# Antibody Fv mutations against a putative Beggiatoa transcriptional regulator

The target was a putative transcriptional regulator with C-terminal CBS domains from Beggiatoa.

Target sequence: MHIYRLKLISMMSIQIDIGRRIRQIRKEKGLTQTDLANALGFDRSFLSKIEAGTSDVTSSTLYEIAKYLDISVASLYGEEPSPPLERETKRLSELLETLSPEEIAIIKKVMYAFADSNKFRHKTVS

Starting Fv, numbered sequentially along each chain: VH: QVQLQQSGPELVRPGVSVKISCKGSGYTSTSDFMHWVKQSHAESLEWIGVISLDVSFTNYNQKFKDKATMTVDISSSTAYLELARLTSEDSAIYYCARKAKGITGFLYWGQGTLVTVSS VL: DIVMTQTPKFLLVSAGDKVTITCKASQSVSKYLTWYQQKPGQSPKLLIYYASTRLAGVPDRFTGSGYGTDFTFTISTVQAEDLAVYFCQQNLNSPLTFGGGTKVEIK

This is the structural model for those sequences.
């Protein structure tokens, strides 16, 4: 795997984009960090690190955040809902054309794992 | 119902370490974060810190950063508080505590572990 | 650190009396204030969170109010079983901090 390609992927860090997206959506819904942390049973400092992109986010944690905010996990990939996602998808497609098949396979596994979280959007049966 | 079960009382000499355990049951609606609280006397409660049960996050009260170490044994789902180089000032009741989702305070408390440091 | 100053330290009252406890924060904690009851030999028990929200199952005689820096906890008609130490706790910023406690005794 080429070191320059790893640096490019690192510079487009999913953690930082996810953190910014969580913060944006939280603010749009009128929630303080404390309110969101309390609702999820998190420590506020933990949520602060997630939003800053300085803490690893497990898939289960990401799912709980997305579920509470009433959004898909895909929406947390650091972009606005529809039009910006479409533009970013085009940019990602162009980037992927520069990568080896093995690098693409790794990226696809990560992306599909996050996208499959949409299959967990089930309403609670009363 | 969530229940937090702590290890029994400790009577120790100054300068040694002690390790307190806390194991919970009924985790269905509780926070995945364990808090520790010191009670030196009936009217003195101090927050020691918080650890995530997957050990991905810790946050210590600076007052206790050189005294206390929080760990979790993930396989047994048991949280631990280790207190180093004990002095008489460390004699206290130590509680583990957890939040429930949607509640800001500590809804679940262990029964407390009395640590007595004798000279 | 946010200092929580709780007054009074001690109350001796008769059954049926009104108990009022105040808690003052050194800086705003918004609504993120919790009240606990600790009976002798027991762990603390959460009564009120978000300054004024009573936990399910807590009797109506326990109420909380306030916002920002000044908070009040009230027992409208104290009963013999309310003998305890009461604590406030701010839940906004680490380190989480408690008030010094108020011991309530019943004549």

All structures and binding effects were computed rather than measured, and may be mistaken.

## Design 1: heavy-chain S56A/light-chain Y50R

With heavy-chain S56A/light-chain Y50R, predicted affinity was much lower than that of the reference, initially the starting Fv. Heavy-chain Ser56 in CDR-H2 had only grazed target Phe46, while light-chain Tyr50 in CDR-L2 had lightly touched target Asp35 and Asn38. The variant could not be placed reliably on the target. These faint original contacts did not explain the loss, and neither mutation was tested alone.

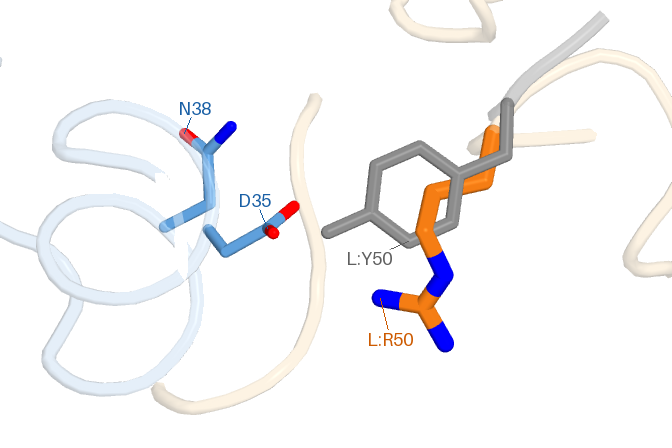
Light-chain Y50R is shown with target Asp35 and Asn38, with the old side chain gray, the new one orange and target residues blue. Each close-up shows one of several predicted models, with close polar atoms joined by dashes; some don't hold up in repeat predictions, and the text doesn't count them.

## Design 2: heavy-chain G102F

According to the prediction, the heavy-chain G102F variant bound far worse than the reference. Gly102 in CDR-H3 had formed a backbone-to-backbone hydrogen bond with Asn38 in a target helix, and the variant had no dependable binding pose. Such a close main-chain approach may have left no room for a ring, or required a conformation that glycine adopts more easily than other residues.

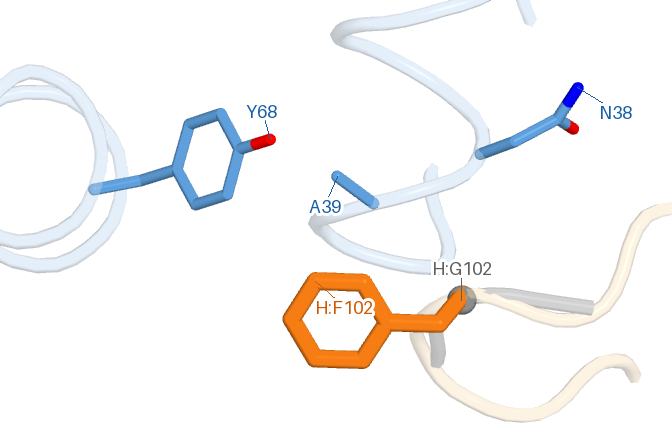
Heavy-chain G102F is shown with target Asn38, Ala39 and Tyr68.

## Design 3: heavy-chain F57Q/G102Y

In modelled binding, heavy-chain F57Q/G102Y greatly underperformed the reference. Phe57 in CDR-H2 had rested against target Asp43, Ser45, Phe46 and Lys49. Glutamine replaced that flat surface with a flexible polar side chain, while tyrosine added bulk where heavy-chain Gly102 had met the target backbone. No trustworthy pose emerged, and either mutation could have been responsible.

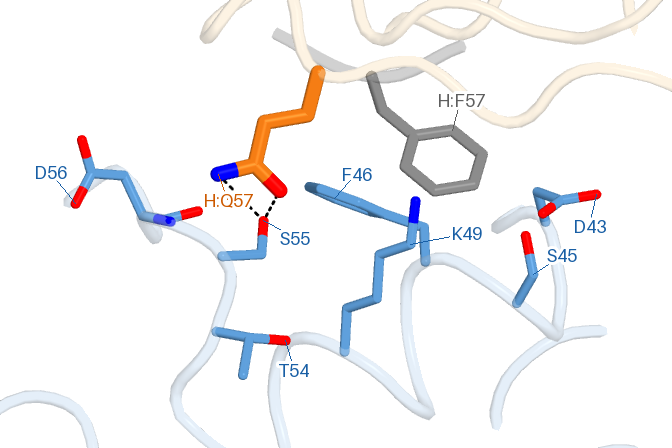
Heavy-chain F57Q is shown with target Asp43, Ser45, Phe46, Lys49, Thr54, Ser55 and Asp56.

## Design 4: heavy-chain S56N/light-chain Y32V

Under heavy-chain S56N/light-chain Y32V, the interface was predicted to be weaker than in the reference. Light-chain Tyr32 in CDR-L1 had hydrogen-bonded to target Thr32 and Asp35 and packed against target Thr34 and Asp35. Valine lacks both the reach and the hydroxyl for this role, and the variant's placement was uncertain. Heavy-chain Ser56 had made only marginal contact, so the tyrosine was the likelier source of the loss, although the effects were not separated.

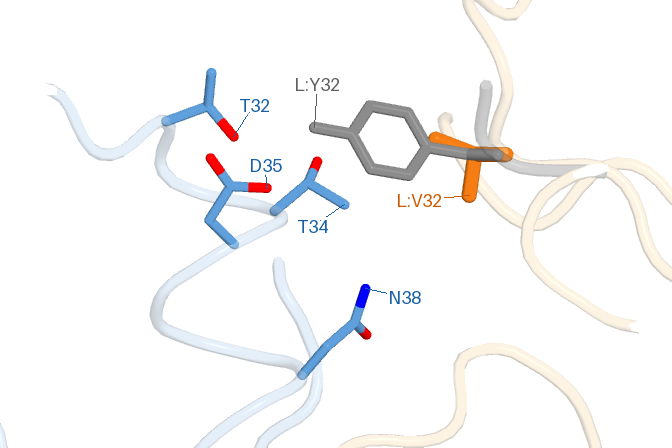
Light-chain Y32V is shown with target Thr32, Thr34, Asp35 and Asn38.

## Design 5: heavy-chain F33A/light-chain Y32G

When the binder took on heavy-chain F33A/light-chain Y32G, its predicted engagement was severely impaired relative to the reference. Heavy-chain Phe33 in CDR-H1 had covered target Phe42, Asp43 and Phe46, and light-chain Tyr32 had supplied packing and hydrogen bonds around target Asp35. No reliable complex was obtained. Removing both rings probably stripped two separate patches of support, in unknown proportions.

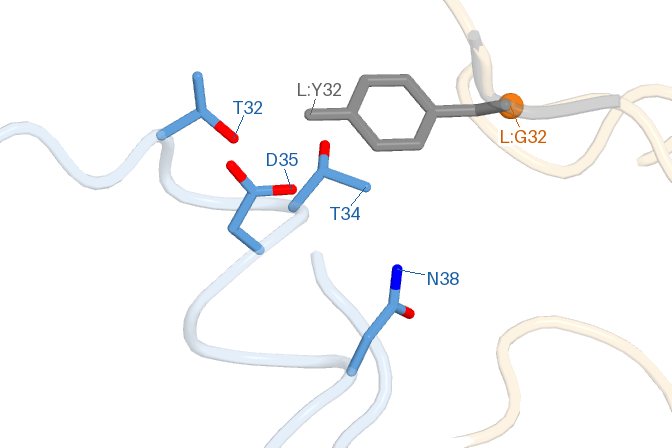
Light-chain Y32G is shown with target Thr32, Thr34, Asp35 and Asn38, with the variant overlaid on the earlier design's pose.

## Design 6: heavy-chain F33L/K101R

Computed affinity with heavy-chain F33L/K101R was far below that of the reference. Lys101 in CDR-H3 had packed against target Leu40 and formed a salt bridge with target Glu64. Arginine retained the charge in a broader head group, and leucine retained the hydrophobicity of heavy-chain Phe33 without its ring. Despite these similarities, the variant had no well-defined pose, suggesting that shape mattered at one or both sites.

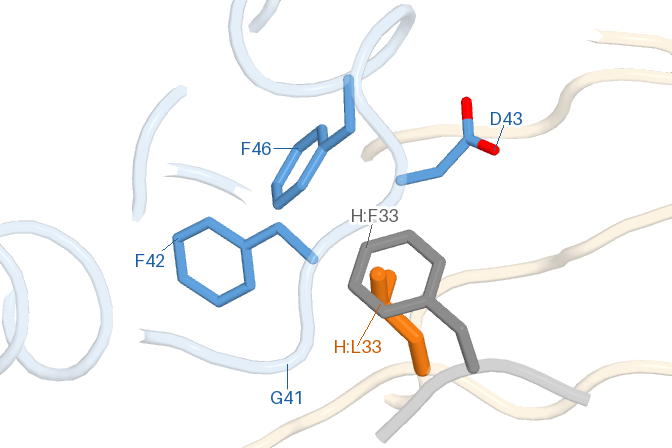
Heavy-chain F33L is shown with target Gly41, Phe42, Asp43 and Phe46.

## Design 7: heavy-chain G102Y

The prediction had the heavy-chain G102Y variant binding much worse than the reference. As with phenylalanine, no dependable pose remained in which to assess the backbone bond to target Asn38. Adding a hydroxyl evidently did not make a ring acceptable here. This mutation alone could have accounted for the loss in design 3, leaving the effect of heavy-chain F57Q unresolved.

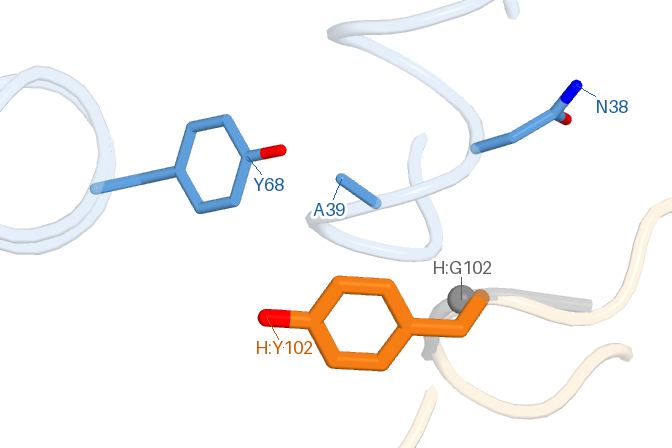
Heavy-chain G102Y is shown with target Asn38, Ala39 and Tyr68.

## Design 8: heavy-chain F33L

The predicted binding of heavy-chain F33L fell far short of the reference. Phe33 had packed against target Phe42, Asp43 and Phe46, whereas the leucine variant could not be positioned with confidence. A patch containing two phenylalanines seemed to favor a flat aromatic partner over a branched aliphatic one. Because F33L was damaging by itself, design 6 gave no verdict on heavy-chain K101R.

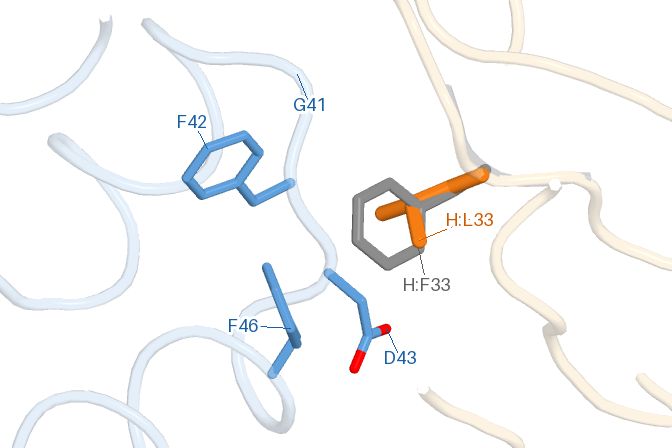
Heavy-chain F33L is shown with target Gly41, Phe42, Asp43 and Phe46, with the variant superposed on the earlier design's pose.

## Design 9: heavy-chain F57P

Under heavy-chain F57P, the modelled interface became much weaker than that of the reference. Phe57 had spanned target Asp43, Ser45, Phe46 and Lys49, and no credible pose was found with proline. Its compact ring probably could not cover the same surface, and its constrained backbone may also have distorted CDR-H2.

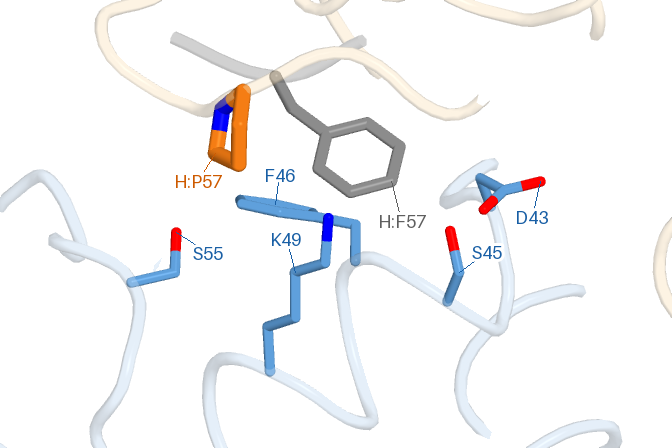
Heavy-chain F57P is shown with target Asp43, Ser45, Phe46, Lys49 and Ser55.

## Design 10: heavy-chain S31V/light-chain L92T

Once the binder took on heavy-chain S31V/light-chain L92T, its predicted engagement was enhanced over the reference. In CDR-H1, Ser31 had only brushed target Gly41, whereas Val31 packed against target Phe46, a suitable partner for a nonpolar side chain. In CDR-L3, Thr92 kept the backbone hydrogen bond that Leu92 had made to target Arg44. It also packed against and hydrogen-bonded to target Thr34, plausibly helped by its small size and hydroxyl.

Elsewhere, heavy-chain Thr30 gained contact with target Glu64. Heavy-chain Thr104 lost its packing against target Asn38, and light-chain Asn93 lost its hydrogen bond to target Arg44. Neither mutation could be credited alone, and both were carried forward as the new reference.

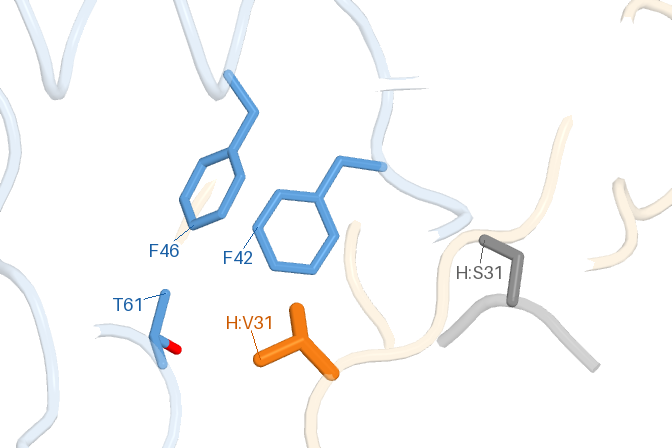
Heavy-chain S31V is shown with target Phe42, Phe46 and Thr61, with the old binder overlaid on the new pose.

## Design 11: heavy-chain K99Q

With heavy-chain K99Q, affinity appeared far lower in the prediction than for the reference. Lys99 in CDR-H3 had hydrogen-bonded to target Asn38 and the backbone of target Phe42, and the variant yielded no reliable pose. Glutamine can donate hydrogen bonds, but it is shorter and neutral, so the site probably depended on lysine's reach, its charge or both.

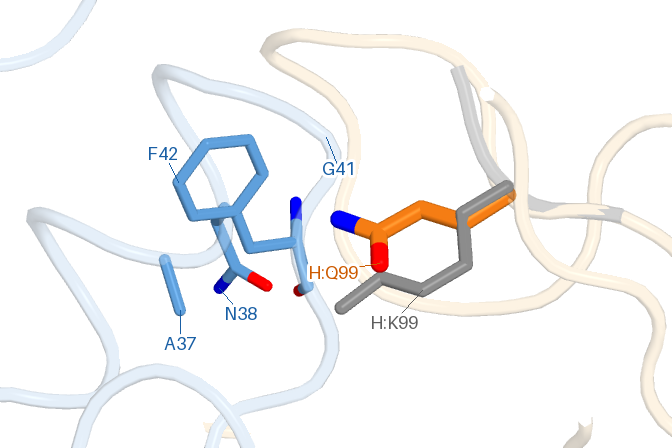
Heavy-chain K99Q is shown with target Ala37, Asn38, Gly41 and Phe42, with the variant placed on the earlier design's pose.

## Design 12: heavy-chain V55G/T104G

According to the prediction, the heavy-chain V55G/T104G variant bound better than the reference. Position 55 in CDR-H2 made no persistent target contact before or after, and position 104 in CDR-H3 only skimmed target Asn38 in both designs. Packing was actually lost between heavy-chain Val31 and target Phe46, and between heavy-chain Phe57 and target Asp43. The contacts therefore did not explain the gain, although the glycines may have eased strain in the loops. Both mutations were retained in the new reference.

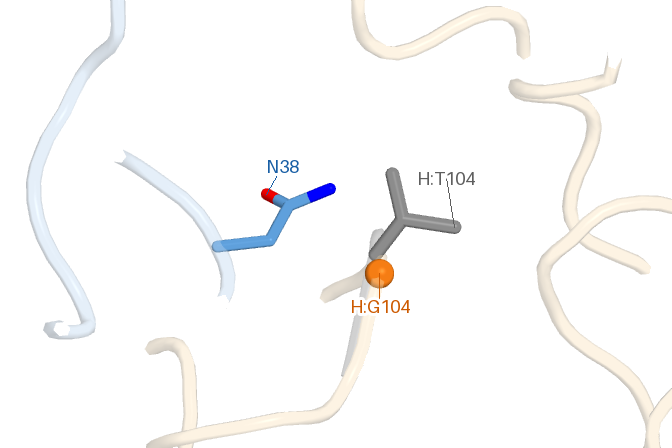
Heavy-chain T104G is shown with target Asn38.

## Design 13: heavy-chain F57Y

In computed binding, heavy-chain F57Y outperformed the reference. Phe57 had lain against target Ser45, Phe46 and Lys49. Tyr57 instead packed against target Asp43 and Phe46 and hydrogen-bonded to Asp43 and the Phe46 backbone. Tyrosine likely suited this mixed surface because it kept the ring while adding a polar group. Heavy-chain Val31 also gained packing against target Ser60, while heavy-chain Asn59 lost its hydrogen bond to target Ser45. This design became the reference.

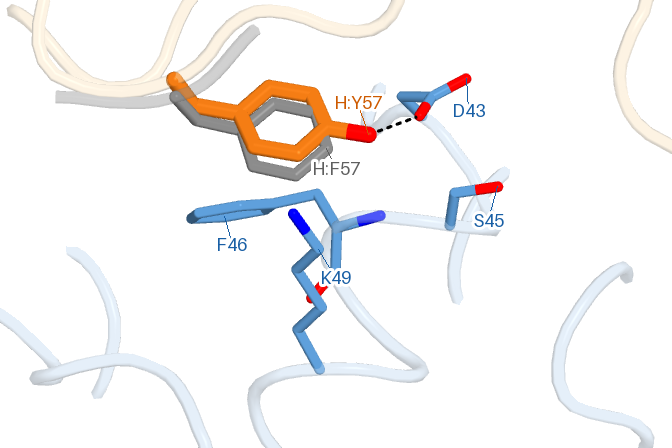
Heavy-chain F57Y is shown with target Asp43, Ser45, Phe46 and Lys49.

## Design 14: heavy-chain Y57F/N59Y

Under heavy-chain Y57F/N59Y, the predicted interface was much weaker than in the reference. Phe57 returned to packing against target Ser45, Phe46 and Lys49, without the tyrosine's hydrogen bonds. Nearby in CDR-H2, Asn59 had made only slight contact with target Asp43 and Ser45, while Tyr59 packed against Ser45. Light-chain Ser94 gained a hydrogen bond to target Ser45, but heavy-chain Lys99 lost its bond to the target Phe42 backbone. Reversing F57Y probably contributed to the decline, and Tyr59 may have added to it. Neither mutation was kept.

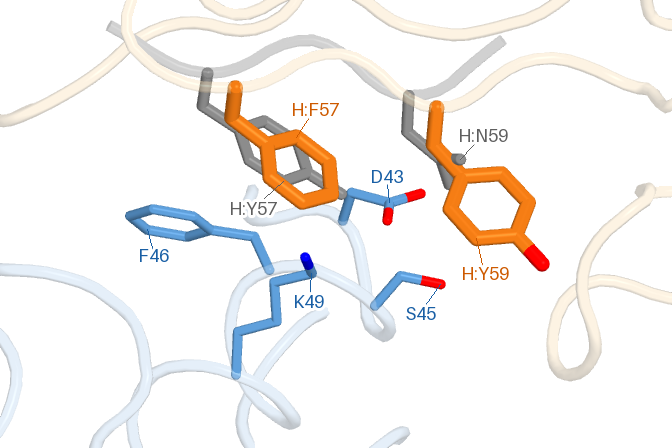
Heavy-chain Y57F/N59Y is shown with target Asp43, Ser45, Phe46 and Lys49.

## Best design and the target's preferences

Design 13 was best overall, combining heavy-chain S31V/V55G/F57Y/T104G with light-chain L92T. It had a confidently modelled interface and was predicted to bind far better than the starting Fv.

Its sequence was: VH: QVQLQQSGPELVRPGVSVKISCKGSGYTSTVDFMHWVKQSHAESLEWIGVISLDGSYTNYNQKFKDKATMTVDISSSTAYLELARLTSEDSAIYYCARKAKGIGGFLYWGQGTLVTVSS VL: DIVMTQTPKFLLVSAGDKVTITCKASQSVSKYLTWYQQKPGQSPKLLIYYASTRLAGVPDRFTGSGYGTDFTFTISTVQAEDLAVYFCQQNTNSPLTFGGGTKVEIK

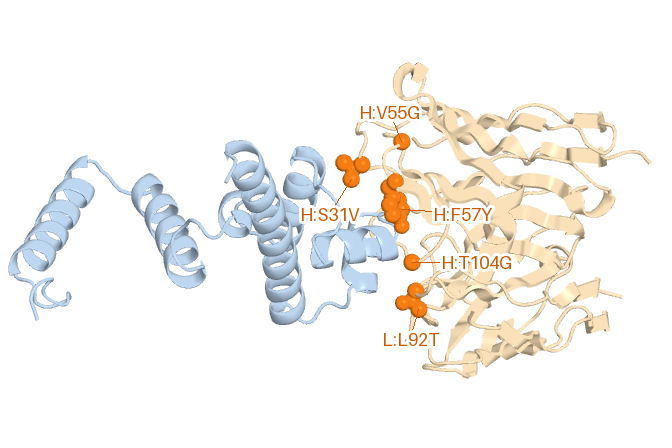
The final complex is shown with the target pale blue, the binder pale orange and the side chains that differ from the start as orange spheres.

Around target Phe42, Asp43 and Phe46, the predictions favored an aromatic ring at heavy-chain position 33 and a hydrogen-bonding tyrosine at heavy-chain position 57. Small nonpolar residues flanked them, with heavy-chain Val31 against target Phe42 and Ser60, and heavy-chain Val50 against target Asp43. In CDR-H3, the favored arrangement had Lys99 reaching target Asn38 and the Phe42 backbone, Lys101 pairing with target Glu64, and Gly102 bonding to the backbone of target Asn38 and Ala39.

The light chain met the polar patch from target Thr32 to Asn38 with hydrogen-bonding side chains: Tyr32 engaged target Thr32 and Asp35, Tyr50 engaged target Asn38, and Thr92 engaged target Thr34. Light-chain Lys31 added a salt bridge to target Asp35. Glycines at heavy-chain positions 55 and 104 were favored as a pair.

The predictions most clearly disfavored heavy-chain mutations that placed a ring at 102, leucine at 33, proline at 57 or glutamine at 99. They also argued against replacing light-chain Tyr32 or Tyr50, though that evidence came only from double mutants.